Changing a Nanobody Residue by Residue Against a STAS/SEC14 Domain-Containing Protein

The target is a STAS/SEC14 domain-containing protein from Gammaproteobacteria.

Target sequence: MNQFLAHGQFYIRTEGQCLYTQMLGVWNKEGTERYSQAVKNQAQRMLSSPWARIVDLAEFEGGGSEVTAELTRLQRWAKDNSCIYVVFILPKSLVEYMLQSAHDVYQPFEIVQSKQEAEILAQQQLQQYTVI

Starting design, a nanobody numbered sequentially along its chain: EVQLVESGGGLVQAGGSLRLSCAASGFTVSRYPMYWYRQAPGKEREWVAAIMTLGTTYYADSVKGRFTISRDNSKNTVYLQMNSLKPEDTAVYYCNVWIVSGSGDIDNYWGQGTQVTVSS

Here is the predicted structure of the unmutated complex.
Amino acid sequence: MNQFLAHGQFYIRTEGQCLYTQMLGVWNKEGTERYSQAVKNQAQRMLSSPWARIVDLAEFEGGGSEVTAELTRLQRWAKDNSCIYVVFILPKSLVEYMLQSAHDVYQPFEIVQSKQEAEILAQQQLQQYTVI
Amino acid sequence: EVQLVESGGGLVQAGGSLRLSCAASGFTVSRYPMYWYRQAPGKEREWVAAIMTLGTTYYADSVKGRFTISRDNSKNTVYLQMNSLKPEDTAVYYCNVWIVSGSGDIDNYWGQGTQVTVSS
């Protein structure tokens, strides 16, 4: 039996037009594909209006290049599907990597250190998207 | 219209200092994260420094301790103070922002760039 089991724990919840995800532990390609599909499924009812993501990586422990590649594709998908803002909660070890890869984010983003800050900023950005 | 205009580049000897400015119009610099990138000839553009909406700053390892990003909200301007410059810092420096434009589109804006040349 090969080791093709999905690996990587996550939680997803939505509130209004904000999608919160938390990623924990070490991930493989299959776990990341499962996560990507879950994000897309949960976002389906948001796609006709602007929405925001909070991506909590505080307990994320990595997963290698195939994981990074899939997460980049998910980020592009979100931008192409009405996601107007992303807030990352990052451990210090991931900050430089994310900022060196920011050209692959393709949308406004913020890095914060707490869930409370992330929720405040996401709501502020959604409110500011009101046409005047 | 959103515009970013970099200035302050030039020729400087190794060990010297320069301060780059990024004058912004069409948006308020304190409401969005602002970034500095650089691109040396024949290389990919690389991230140098960031200042977040809440004021937290981040730096690439190659410039940490030598460069400082800051902003002056009264002038709607972001700065990059570059000290202890090395020939490896030679590049065109760009400021960058991602914003929702007045038309509702999500847009990535870059300035025209300012050349920094560090001679040995």

Every structure and every change in binding described here comes from a computational model that judges predicted interfaces; none of it is measured.

1. What happens when S103 in the binder's CDR3 loop becomes glycine, S103→G? In the starting design, this serine has no steady contact with the target, although its neighbor G104 makes a backbone H-bond to the target's Y129.
Result: Computed binding goes up, and this variant becomes the best design so far. G103 now makes a backbone H-bond to Y129. A likely reason is that glycine, with no side chain, lets the loop backbone settle more freely beside the target.

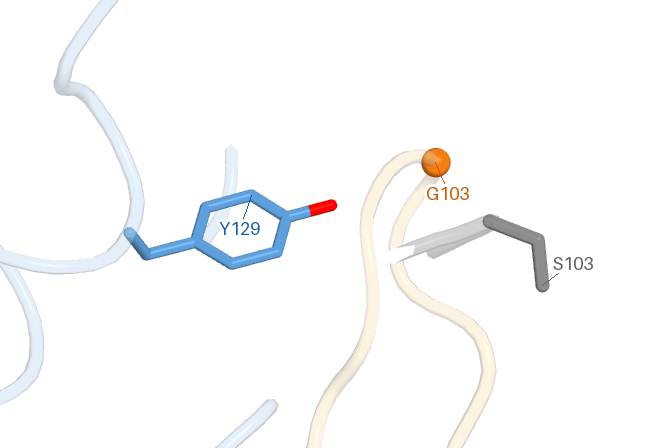
S103→G in close-up with the target's Y129; the old side chain is gray, the new one orange and the target's residues blue. Throughout, dashed lines are the polar contacts of just the one model drawn; the text counts only contacts that most of the models share.

2. Further along the same CDR3 loop sits D107, which has no steady contact with the target. Does D107→G, which removes both a side chain and a negative charge, alter the prediction?
Result: Computed binding stays about level, so the best design so far is kept as it was. G107 has no steady target contact either, which fits the flat outcome: neither residue seems to take a direct part in the interface.

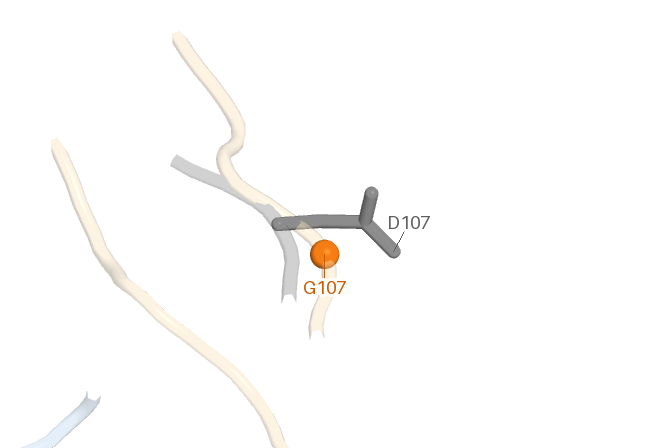
D107→G in close-up, with no target residue close enough to be drawn.

3. In CDR2, M52 lies against the target's E110 and I111. Can isoleucine, another greasy side chain but a shorter and branched one, take its place in M52→I?
Result: The modelled interface deteriorates, and the best design so far still carries methionine. The model finds no placement of I52 that it trusts, so there are no new contacts to read. Perhaps the stiffer, branched side chain fills this spot less well than the long, flexible methionine.

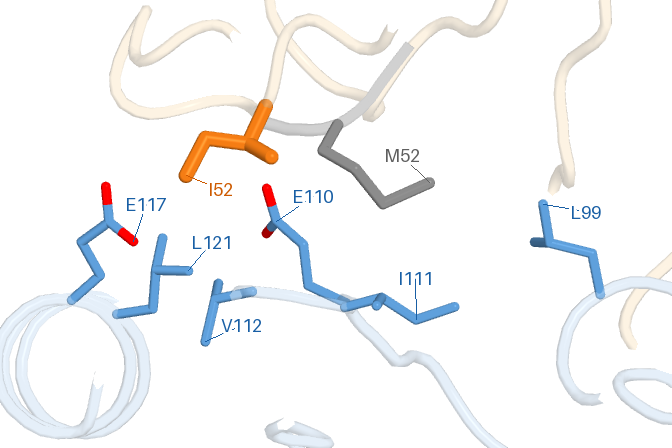
M52→I in close-up with the target's L99, E110, I111, V112, E117 and L121.

4. A50, at the start of CDR2, is a small residue resting against L99 on a target helix. What does the model make of A50→E, which puts a longer, negatively charged side chain there?
Result: The change is strongly disfavored by the calculation, and the best design so far keeps its alanine. No reliable pose emerges for E50. The probable problem is twofold: glutamate needs more room than alanine, and its charge is a poor partner for a greasy leucine.

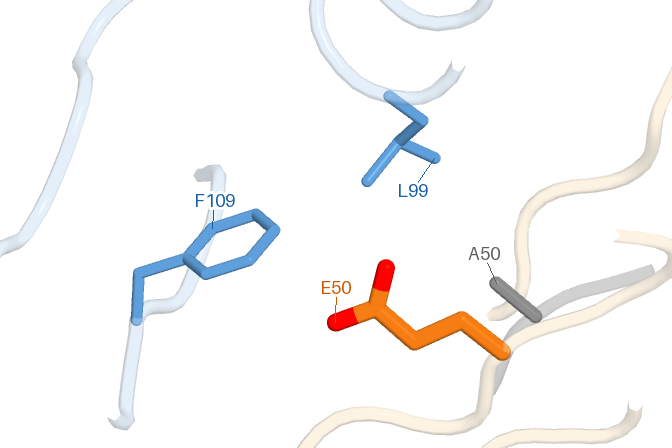
A50→E in close-up with the target's L99 and F109.

5. D105 is a CDR3 residue with no steady contact with the target. What follows from D105→N, which keeps a side chain of nearly the same size but removes its negative charge?
Result: The predicted effect is positive, and this variant becomes the best design so far. N105 has no steady target contact, so the contacts do not explain the gain. Losing the charge may help, but that cannot be a general rule for this loop, since D107→G also removes one and changes little.

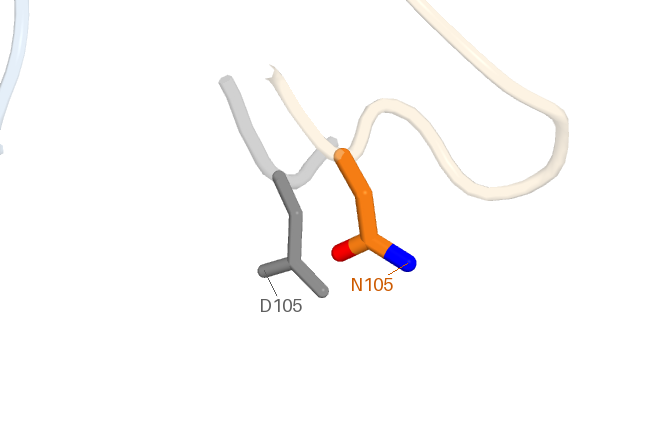
D105→N in close-up, with no target residue close enough to be drawn.

6. Position 52 comes up again, with M52 still against the target's E110 and I111. How does M52→Y fare, with a large aromatic ring replacing the slender methionine?
Result: Computed binding goes down by a large margin, and the best design so far is unchanged. Again the model cannot place the new residue with confidence. Tyrosine's bulky, rigid ring probably cannot adapt to the space that methionine occupies.

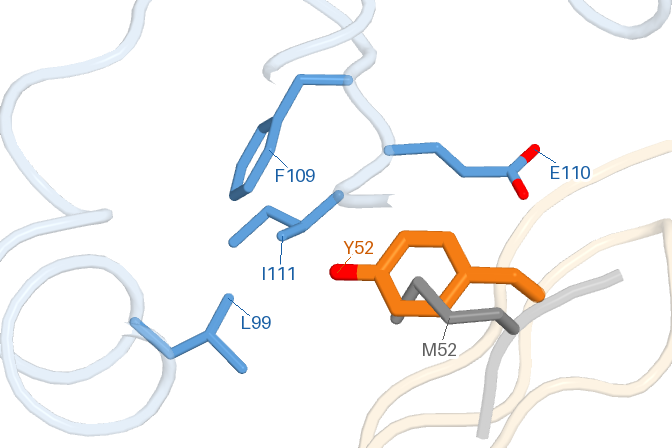
M52→Y in close-up with the target's L99, F109, E110 and I111.

7. W98, near the start of CDR3, lies against a stretch of target loop made of Y106, Q107 and P108. How much of the prediction rests on that broad ring, if W98→A trims it to a single methyl group?
Result: The modelled interface deteriorates, so tryptophan remains in the best design so far. A98 still meets P108 but no longer reaches Y106 or Q107. The smaller side chain offers less surface to the target, which likely accounts for the loss.

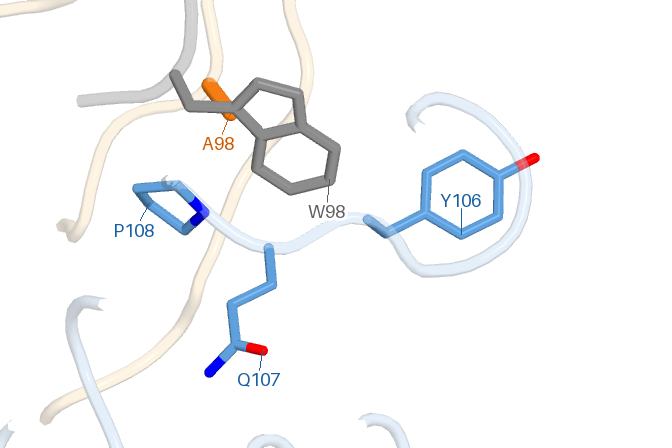
W98→A in close-up with the target's Y106, Q107 and P108.

8. P33 in CDR1 rests against the target's E110. Would leucine, also greasy but larger and more flexible, serve as well in P33→L?
Result: The predicted effect is negative, and large. The best design so far retains its proline. L33 has no dependable pose, so its contacts cannot be compared. One inference is that the compact, rigid proline ring matters here, and that a greasy character alone does not replace it.

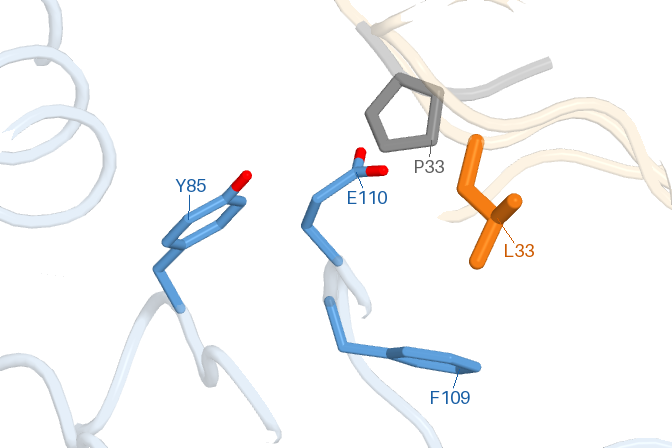
P33→L in close-up with the target's Y85, F109 and E110.

9. Position 103 now holds the glycine introduced earlier, and in the current model it has no steady target contact. What does G103→D do, adding a side chain and a negative charge?
Result: Computed binding goes down, and G103 stays in the best design so far. D103 makes no steady contact itself, while P33, over in CDR1, loses its contact with the target's E110. The new side chain's size and charge may both be unwelcome where the bare glycine fits.

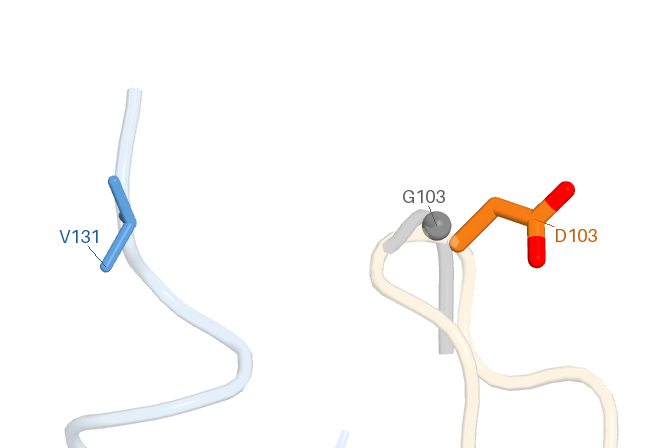
G103→D in close-up with the target's V131.

10. M52 meets one acidic target residue, E110, and one greasy one, I111. Which matters more to the model when M52→K brings in a side chain that is long and flexible like methionine but positively charged?
Result: The change is heavily disfavored by the calculation, and methionine stays in the best design so far. K52 is not placed with confidence. An opposite charge on E110 is evidently not enough here; the likely cost is putting a charged group where an uncharged one lies against I111.

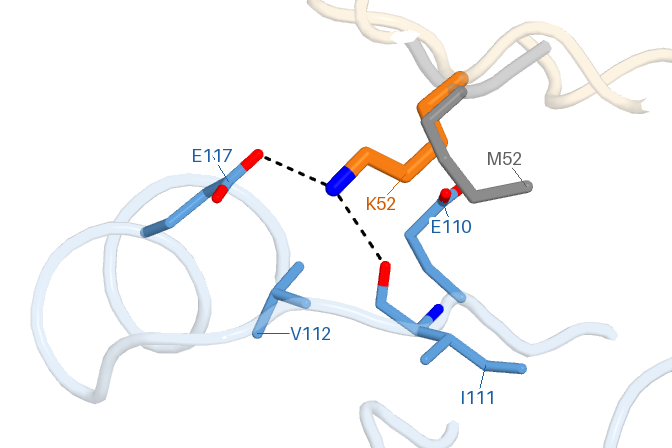
M52→K in close-up with the target's E110, I111, V112 and E117.

11. T53 in CDR2 touches the target's E110 and H-bonds to it through both its backbone and its side chain. What is the balance in T53→L, which gives up the side chain's H-bond for a larger, greasy group?
Result: The modelled interface improves, and this variant becomes the best design so far. L53 keeps the backbone H-bond to E110 and now lies against Q125. Nearby, Y32 gains P108, M52 gains L99, and Y35 trades L99 for A102, while R31 loses a backbone H-bond to Q125 and P33 loses E110. The extra greasy surface probably outweighs the lost H-bonds.

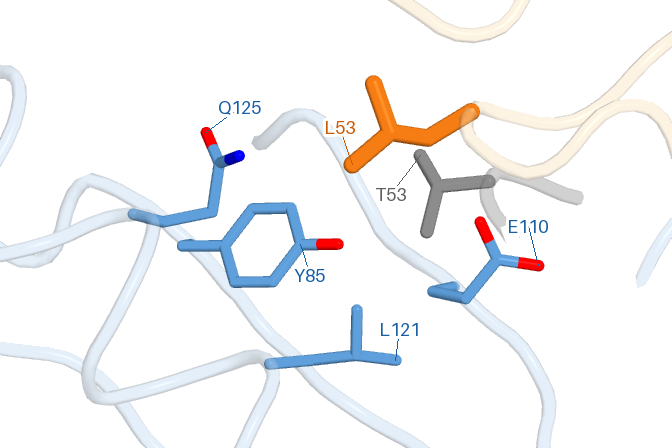
T53→L in close-up with the target's Y85, E110, L121 and Q125.

12. Y32 in CDR1 now does two jobs: its side chain lies against the target's P108 and it H-bonds to Y129. Can the small, polar asparagine stand in for it in Y32→N?
Result: Computed binding falls a long way, and the best design so far keeps tyrosine. N32 has no steady target contact, and Y35 and M52 lose their contacts with A102 and L99. Asparagine has no aromatic ring to cover the proline, which is a plausible cause.

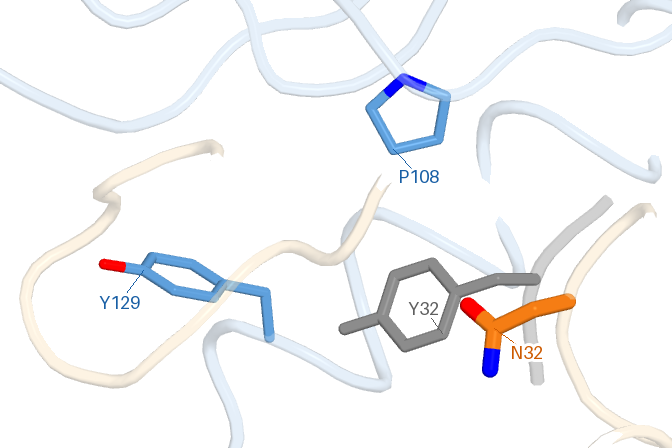
Y32→N in close-up with the target's P108 and Y129.

13. L53, the leucine now in CDR2, makes a backbone H-bond to the target's E110 and lies against Q125. What becomes of this position in L53→P, where the side chain is still greasy but closes into a rigid ring?
Result: The predicted effect is strongly negative, and L53 remains in the best design so far. The model offers no trustworthy pose for P53. Proline is smaller than leucine and stiffens the backbone, so it is probably a poor fit where both side chain and backbone meet the target.

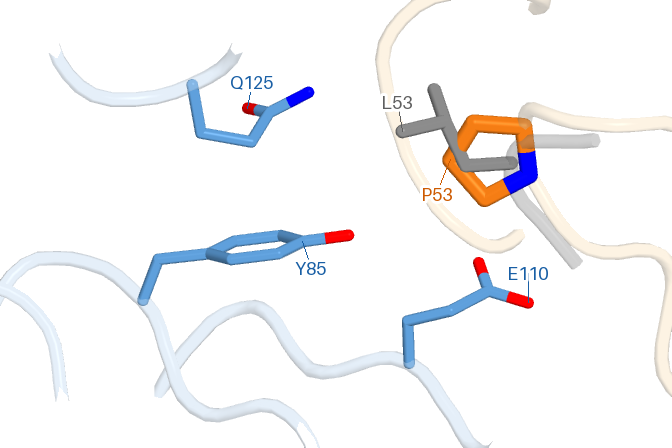
L53→P in close-up with the target's Y85, E110 and Q125.

14. P33 has only marginal contact with the target's P108 and F109 in the current model. With so little touching, does P33→K, a long and positively charged replacement, make much difference?
Result: It does: the modelled interface deteriorates severely, and proline stays in the best design so far. K33 has no confident placement. As with P33→L, the change swaps a compact, rigid ring for a longer, flexible chain, and here it adds a charge as well.

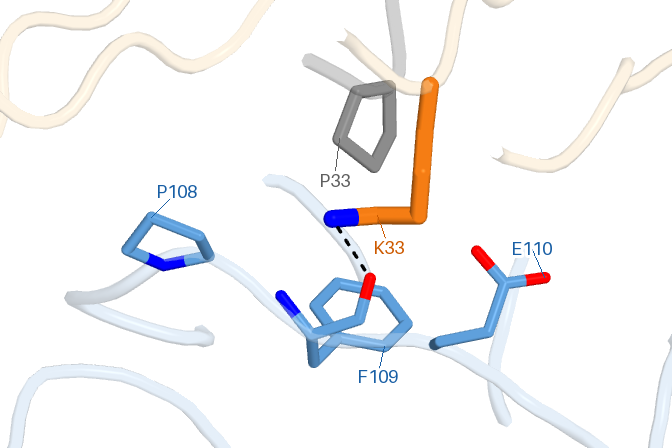
P33→K in close-up with the target's P108, F109 and E110.

15. Y58 in CDR2 lies against V95 and L99 on the target's helix. Does a larger aromatic side chain do better there, as in Y58→W?
Result: The change is disfavored by the calculation, and the best design so far keeps Y58. W58 still meets V95 and L99, and W98 gains Q107, but Y35 loses A102 and M52 loses L99. The bulkier ring may unsettle its neighbors even though its own contacts survive.

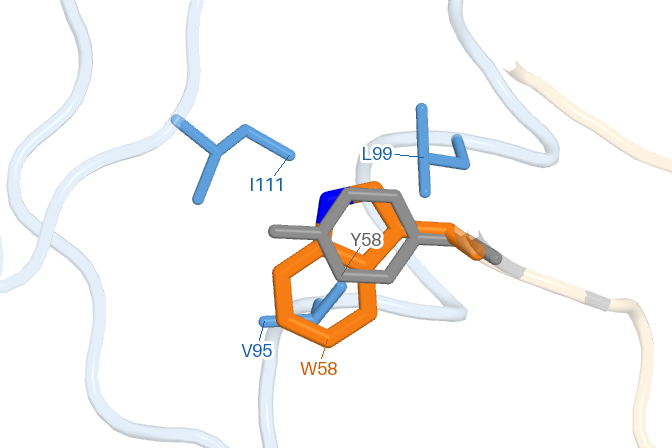
Y58→W in close-up with the target's V95, L99 and I111.

16. Next door, Y59 is at the fringe of the interface, with only slight contact with the target's E96. What does Y59→N do, replacing a large ring with a small polar group?
Result: Computed binding goes up, and this variant becomes the best design so far. N59 has the same slight contact with E96, while M52 loses L99. The contacts therefore give no clear reason for the gain.

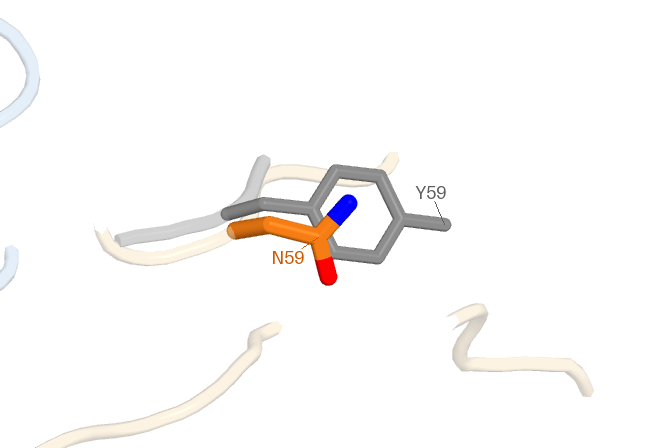
Y59→N in close-up, with no target residue close enough to be drawn.

That last variant is the best overall. It combines S103→G, D105→N, T53→L and Y59→N, and it is predicted to bind far better than the starting design, through an interface the model places with confidence.

Final design: EVQLVESGGGLVQAGGSLRLSCAASGFTVSRYPMYWYRQAPGKEREWVAAIMLLGTTYNADSVKGRFTISRDNSKNTVYLQMNSLKPEDTAVYYCNVWIVSGGGNIDNYWGQGTQVTVSS

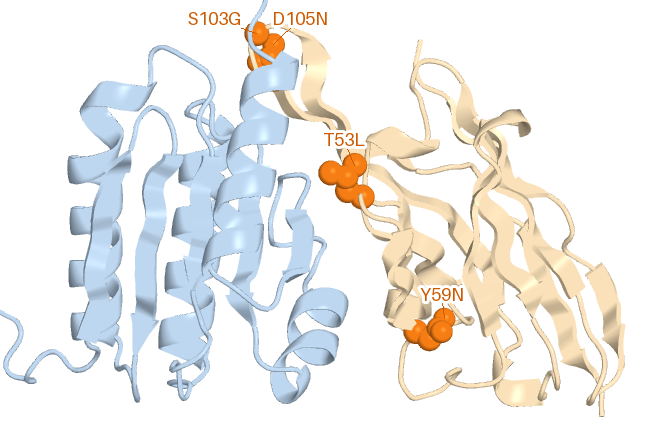
The whole final complex, with the target pale blue, the binder pale orange and the side chains that differ from the start shown as orange spheres.

What this target wants from a binder

The predictions favor a largely greasy and aromatic surface, set against the target's V95 and L99 on one side and its P108 and Y129 on another, with E110 between the CDR1 and CDR2 contacts. In CDR1, position 32 calls for tyrosine rather than asparagine, and position 33 for proline, since both leucine and lysine fare far worse.

In CDR2, position 50 looks suited to a small residue, though glutamate is the only alternative tried. Position 52 wants the long, flexible, uncharged methionine: isoleucine, tyrosine and lysine all lose. Position 53 prefers leucine to threonine or proline, and position 58 prefers tyrosine to the larger tryptophan. In CDR3, tryptophan at 98 covers the loop around P108 better than alanine, and position 103 favors bare glycine over serine or aspartate.

Some lessons are less certain. Asparagine is favored at 105 and 59, but the contacts do not show why, and position 107 seems indifferent to losing its aspartate. W47, L54, V100 and I106 also touch the target in the final model, but were never varied, so their importance is untested.

What to avoid, on these predictions, is a charged side chain at 33, 50, 52 or 103, and extra bulk where a compact residue already fits. An acidic target residue nearby does not by itself make a positive charge welcome, as M52→K shows beside E110.